# Mutating a minibinder against UPF0346 protein LSEI_1394

The surface this binder covers is a patch of helices and their connecting loop on LSEI_1394, a UPF0346 protein from Lacticaseibacillus paracasei. It mixes acidic, polar and hydrophobic side chains.

Target sequence: MHRTFYEYLMTLRNPNDHSEIAEFAKNAFLDQSFPKQEKDYHRLSDYLELNGNYLPSMAVFDETYRAYEASESTGGDSYQ

Starting minibinder, 69 residues: SFFVNVEGMSPEELRQLLIAMERRRLRGKQDEARKQLREAKARGDAAGIAKADAEIEEVKQQFRELAAQ

Structure prediction before any mutation:
């Protein structure tokens, strides 16, 4: 994987988008403790379960992480 | 039934399935408490905020207990 989850999430920031995913990206940017180097689902989940009260639900994180995994598939993305 | 697909499942696979099912249940409780927190904040409801915060802390403790299994 080339990007961390945080780096991927920041590409989803959009000031004109009021969706739950865009709001997550906005709040994560303001969260100074966000684990910006983390790629592991379970470590990110543990963090957000304890520190992610700005999320409307963990389903928003799960959907975003699935898209991150798809975007960062091993070895293939750099070519396509 | 307690015999959920025993034929293809090792003891470790069964343990991980049960942990995953309980984690899913706890996430549902957490999502509801966080929703209540956001709604209480939007209305300026101090009592609702305190109640939702207490529920969030209870769920966090249940996650810790699950992890100690």
């Amino acid at each position: 994987m080339h990007r961390t989850f945080y780096e991927y999430l920041m590409t989803l920031r959009n000031p004109n988008d009021h969706s739950e995913i865009a709001e997550f990206a906005k709040n994560a940017f303001l969260d100074q403790s966000f684990p910006k180097q983390e790629k592991d689902y379970h470590r990110l989940s543990d963090y957000l379960e304890l520190n992610g009260n700005y999320l409307p639900s963990m389903a928003v994180f799960d959907e975003t992480y699935r898209a991150y995994e798809a975007s960062e598939s091993t070895g293939g993305d750099s070519y396509q | 039934s307690f015999f959920v697909n025993v034929e293809g499942m090792s003891p470790e696979e069964l343990r991980q399935l049960l942990i995953a099912m309980e984690r899913r249940r706890l996430r549902g409780k957490q999502d509801e408490a966080r929703k209540q927190l956001r709604e209480a904040k939007a209305r300026g409801d101090a009592a609702g905020i305190a109640k939702a915060d207490a529920e969030i802390e209870e769920v966090k403790q249940q996650f810790r207990e699950l992890a100690a299994q």

All structures and binding effects described here are computed, and none is measured. The starting binder has no reliably modelled position on the target. Each design mutates the best one so far, called the incumbent, and mutations always refer to the binder.

## Design 1: Gln30Phe and Ala46Glu

Gln30 sits in the binder's first helix and Ala46 in its second, and neither has contacts that can be assigned. All told, the variant is predicted to bind no differently, so the start remains the incumbent. Its placement is just as uncertain, which leaves no contacts to interpret.

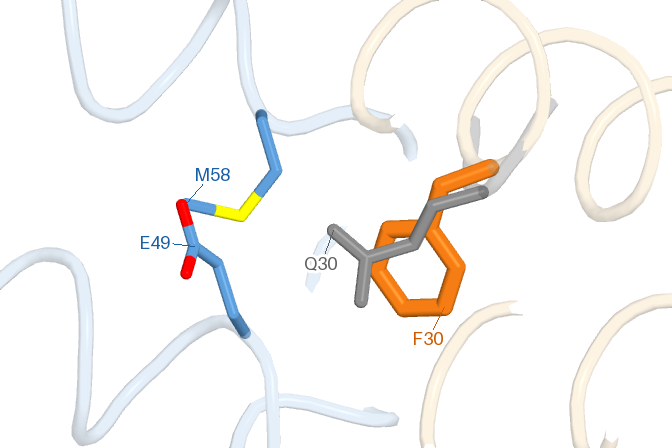
Gln30Phe is shown with target Glu49 and Met58, with the old side chain gray, the new one orange and target residues blue. Each close-up shows one of several predicted models, with close polar atoms joined by dashes; a bond that most other predictions lack is treated as absent in the text.

## Design 2: Arg34His and Arg64Lys

These mutations replace one arginine in each helix, again with no known partners. Relative to the incumbent, the pair is predicted to bind better, and both are carried forward.

The binder now settles into place, with His34 against target Asn53 and Lys64 against target Leu50. Smaller side chains may fit this region more easily than arginine, but neither mutation can be credited alone.

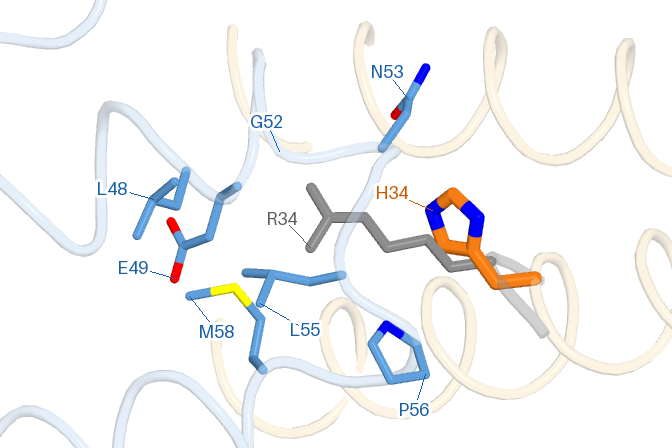
Arg34His is shown with target Leu48, Glu49, Gly52, Asn53, Leu55, Pro56 and Met58.

## Design 3: Arg23Glu and Arg24Lys

In the first helix, Arg23 forms salt bridges with target Asp46 and Glu49 and leans on the latter, while Arg24 has no lasting partner. Due to these mutations, the predicted interaction is badly undermined, and both are dropped.

The binder loses its defined placement. The likely cause is repulsion between Glu23 and the target's carboxylates, though Lys24 could contribute.

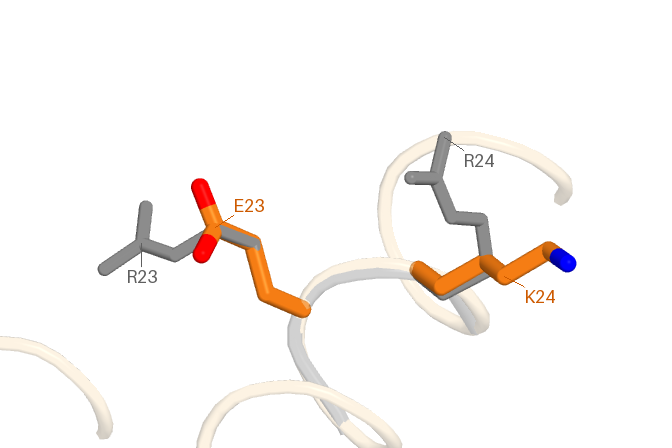
Arg23Glu and Arg24Lys are shown with the old binder overlaid on the new placement and no target residue near enough to draw.

## Design 4: Arg23Lys, Arg27His and Ala33Val

All three sit in the first helix. Arg23 pairs with target Asp46 and Glu49, and Ala33 makes no steady contact. Arg27 hydrogen-bonds to target Ser45, forms salt bridges with Glu49 and Asp62, and rests on Met58. All told, the variant probably binds more weakly in the prediction, and the incumbent stays.

No dependable arrangement emerges. Histidine is mostly neutral and would give up the salt bridges at position 27, but the responsible mutation is unclear.

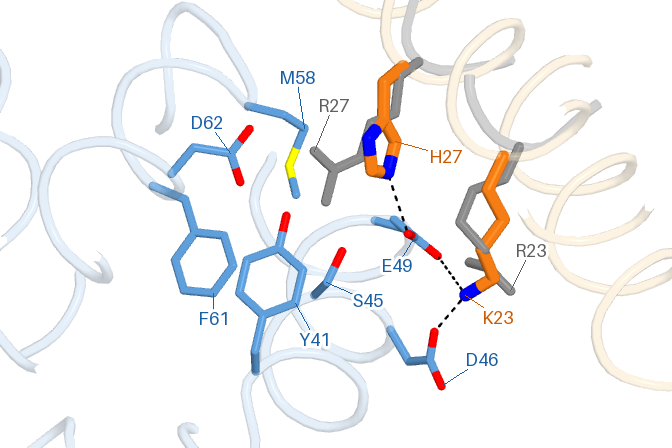
Arg27His and Arg23Lys are shown with target Tyr41, Ser45, Asp46, Glu49, Met58, Phe61 and Asp62.

## Design 5: Arg23Lys, Arg27His and Ala50Ile

The same two acid-binding arginines change, now alongside Ala50, a second-helix residue with no steady target contact. Relative to the incumbent, this set is expected to bind about the same, and it is not kept.

Lys23 preserves the bridges to target Asp46 and Glu49. His27 hydrogen-bonds to target Ser45 and Glu49 and lies against Glu49 and Met58, so both look like workable substitutes. Ile50 finds no partner, and the contacts do not explain the difference from design 4.

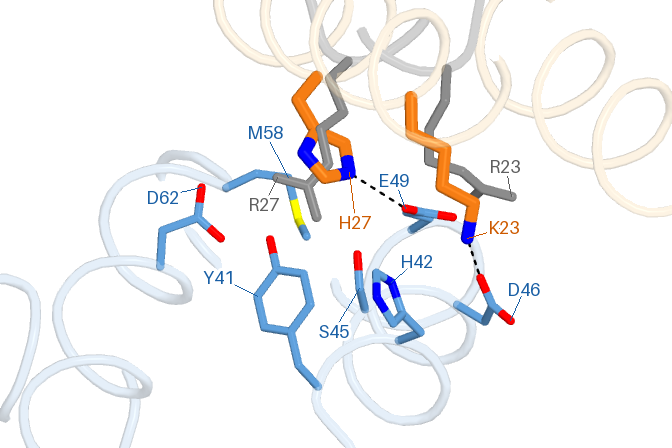
Arg27His and Arg23Lys are shown with target Tyr41, His42, Ser45, Asp46, Glu49, Met58 and Asp62.

## Design 6: Arg27His, Gln30Phe and Ala50Ile

In the incumbent, Arg27 reaches target Ser45, Glu49, Met58 and Asp62, Gln30 hydrogen-bonds to the backbone of target Glu49, and Ala50 is unengaged. Due to the three mutations, the modelled interaction is reinforced, and this becomes the incumbent.

His27 repeats its contacts from design 5, Phe30 lies against target Ser57 and Met58, and Ile50 still has no partner. Binder Arg24 also gains a salt bridge to target Asp62. Two rings a helical turn apart plausibly shelter the methionine from water. Context seems to matter, since Phe30 brings no gain in design 1.

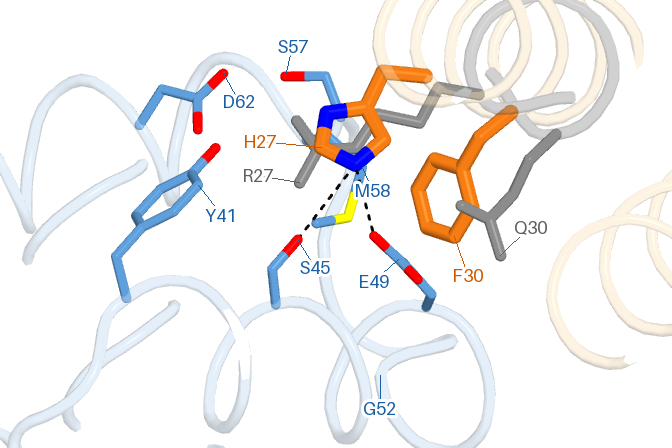
Arg27His and Gln30Phe are shown with target Tyr41, Ser45, Glu49, Gly52, Ser57, Met58 and Asp62.

## Design 7: Arg23Lys and Ala46Glu

Arg23 still bridges target Asp46 and Glu49, while binder Ala46 has no consistent contact. All told, the variant is predicted to bind far more strongly, and it takes over as incumbent.

Lys23 makes the same bridges, binder Glu46 finds no partner, and binder Asp31 now touches target Met58. The shorter lysine may let the helix seat better, or Glu46 may act indirectly. The contacts only partly explain so large a gain, and Lys23 brings no evident benefit in designs 4 and 5, which lack Phe30.

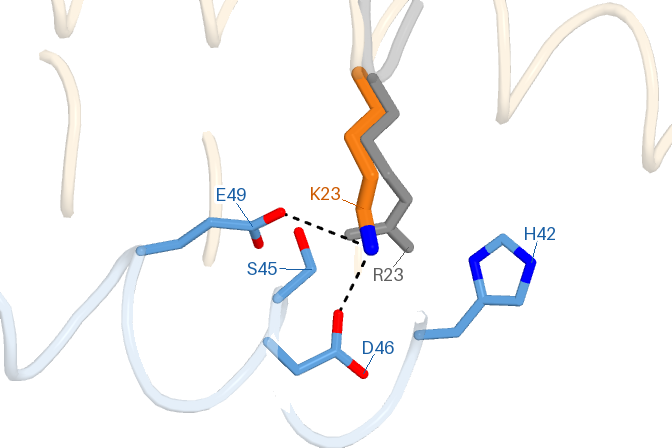
Arg23Lys is shown with target His42, Ser45, Asp46 and Glu49.

## Design 8: Lys23Arg, His27Arg and Phe30Gln

Three positions revert to their starting residues. Lys23 pairs with target Asp46 and Glu49, His27 meets Ser45, Glu49 and Met58, and Phe30 covers Ser57 and Met58. Relative to the incumbent, the reversion is predicted to bind far worse and is discarded.

Arg23 keeps the bridges, Arg27 engages target Tyr41, Ser45, Glu49, Met58 and Asp62, and Gln30 bonds to the Glu49 backbone. However, target Met58 loses both Phe30 and Asp31. Added polar contacts apparently cannot replace that packing, perhaps because water competes for them.

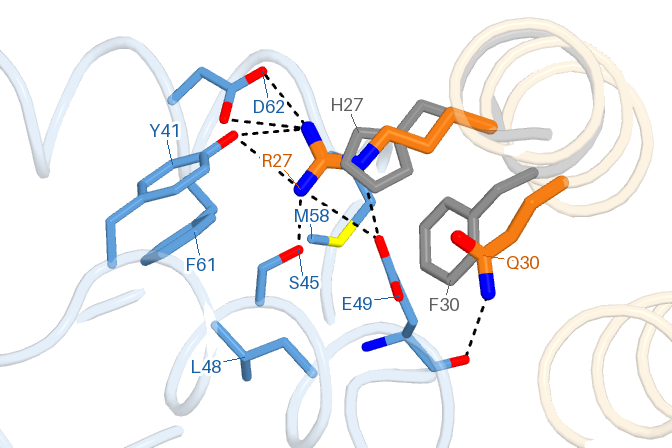
His27Arg and Phe30Gln are shown with target Tyr41, Ser45, Leu48, Glu49, Met58, Phe61 and Asp62.

## Design 9: Arg24Tyr and Gln36Lys

Neither first-helix residue holds a steady target contact in the current incumbent. With these mutations, the predicted interaction is essentially undisturbed, and the incumbent stays.

Tyr24 and Lys36 find no partners either, which likely explains the tolerance. Binder Asp31 slips off target Met58, suggesting that this contact alone is not decisive.

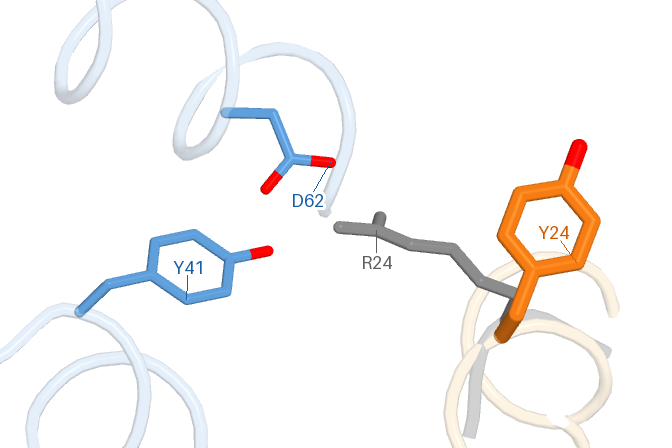
Arg24Tyr is shown with target Tyr41 and Asp62.

## Design 10: Ala47Glu and Ala54Arg

Both alanines lie in the second helix without engaging the target. All told, the variant is expected to bind about as before, and it is not adopted.

The new charged side chains make no lasting target contact and presumably face water. Binder His27 loses its hydrogen bond to target Ser45 at no apparent cost.

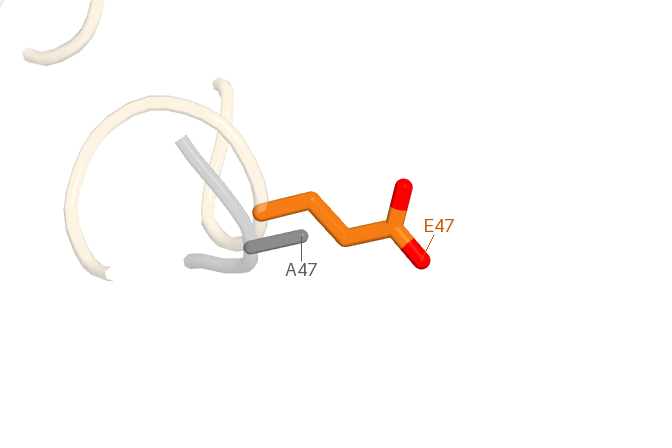
Ala47Glu is shown with no target residue near enough to draw.

## Design 11: His27Val and Arg38Ile

His27 contacts target Ser45, Glu49 and Met58. Further along the first helix, Arg38 rests on target Pro56 and hydrogen-bonds to its backbone. Relative to the incumbent, this pair is computed to bind far worse and is rejected.

The binder has no trustworthy placement. Neither new side chain can hydrogen-bond, and both are beta-branched, which can be awkward in a helix. Either mutation could be responsible.

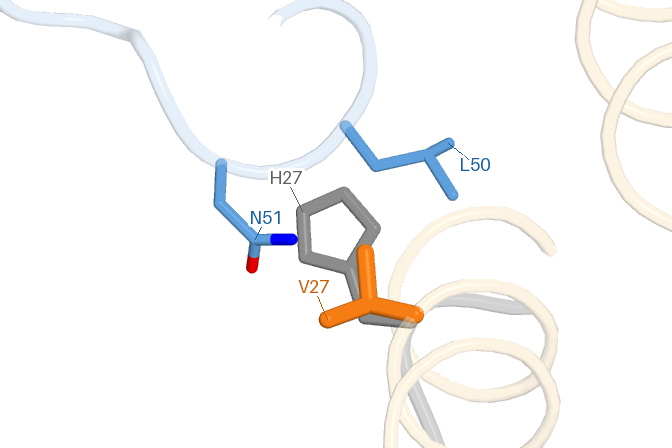
His27Val is shown with target Leu50 and Asn51, with the old binder overlaid on the new placement.

## Design 12: His27Arg and Phe30Leu

Both rings touch target Met58, with His27 also bonding to Ser45 and Glu49, and Phe30 reaching Ser57. Due to these mutations, the modelled interaction is severely undermined, and the incumbent stands.

The complex becomes too uncertain for contacts to be read. Leucine is hydrophobic but lacks a broad, flat face, so shape may matter here, although its effect cannot be separated from that of Arg27.

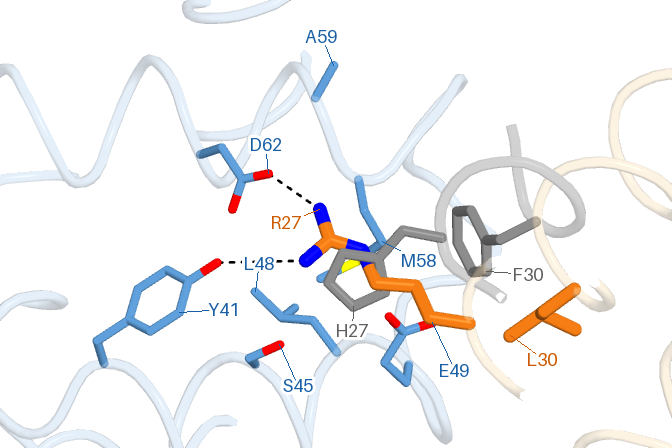
His27Arg and Phe30Leu are shown with target Tyr41, Ser45, Leu48, Glu49, Met58, Ala59 and Asp62.

## Design 13: Arg24Val, Phe30Leu and Lys60Trp

Arg24 has no steady partner, and Phe30 covers target Ser57 and Met58. From the second helix, Lys60 lies against target Leu50 and hydrogen-bonds to its backbone and to Asn53. All told, the variant is predicted to bind far more weakly and is set aside.

Again, no clear binding mode appears. Leu30 is shared with design 12, which makes it a suspect, but bulky Trp60 could also disrupt the bonds that lysine makes.

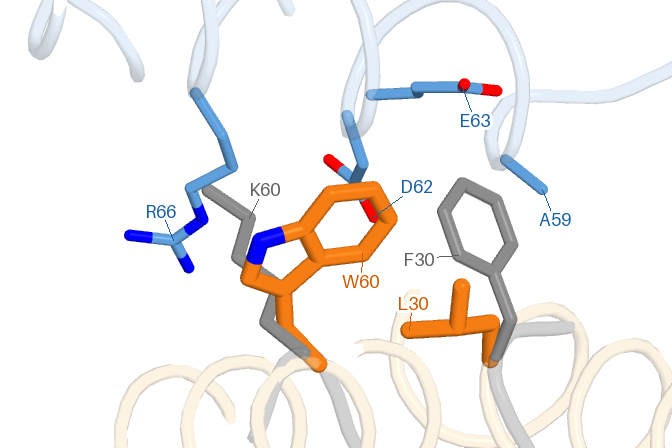
Phe30Leu and Lys60Trp are shown with target Ala59, Asp62, Glu63 and Arg66, with the old binder overlaid on the new placement.

## Design 14: Lys23Arg, Arg24Tyr and Ala47Glu

Lys23 bridges target Asp46 and Glu49, while Arg24 and Ala47 are unengaged. Relative to the incumbent, this set is predicted to bind far worse, so none of it is kept.

Arg23 retains the bridges and presses against target Glu49, while Tyr24 and Glu47 have no partners. Binder Phe63 gains contact with target Leu50, but His34 loses its packing against target Asn53, as does Lys60 against Leu50. Since Tyr24 and Glu47 are tolerated in designs 9 and 10, the likeliest reading is that arginine shifts the binder, though it is not tested alone.

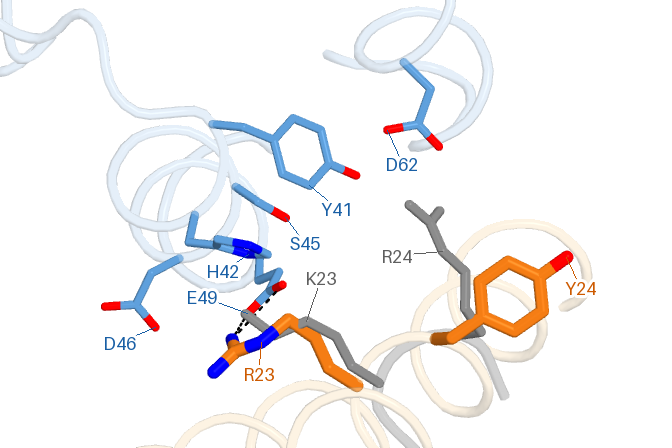
Lys23Arg and Arg24Tyr are shown with target Tyr41, His42, Ser45, Asp46, Glu49 and Asp62.

## What this target wants from a binder

The overall best is design 7, which carries Arg23Lys, Arg27His, Gln30Phe, Arg34His, Ala46Glu, Ala50Ile and Arg64Lys. It is predicted to bind far better than the start, with moderate confidence in the modelled interface.

Final sequence: SFFVNVEGMSPEELRQLLIAMEKRRLHGKFDEAHKQLREAKARGDEAGIIKADAEIEEVKQQFKELAAQ

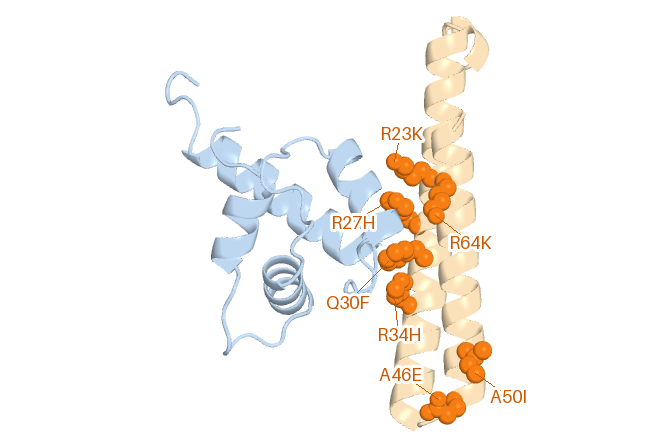
The final complex is shown with the target pale blue, the binder pale orange and side chains that differ from the start as orange spheres.

Along the binder's first helix, the predictions favor a positive charge at position 23 facing target Asp46 and Glu49, preferably lysine once His27 and Phe30 are present. They favor a hydrogen-bonding ring at 27, between target Ser45, Glu49 and Met58, and phenylalanine at 30, which joins Asp31 over target Ser57 and Met58.

Around that core, binder His34 and Arg38 meet the target loop at Asn53 and Pro56. In the second helix, Lys60 and Lys64 lay their long side chains against target Leu50, with Lys60 adding hydrogen bonds, and Phe63 rests on target Glu49. Binder positions 24, 36, 47 and 54 appear more forgiving.

The predictions disfavor designs that put an acid at 23, trade Phe30 for leucine or glutamine, or place hydrophobic residues at 27, 38 or 60. Because every design changes several residues, these preferences are inferred from combinations. Overall, they favor close packing around target Met58 over extra salt bridges.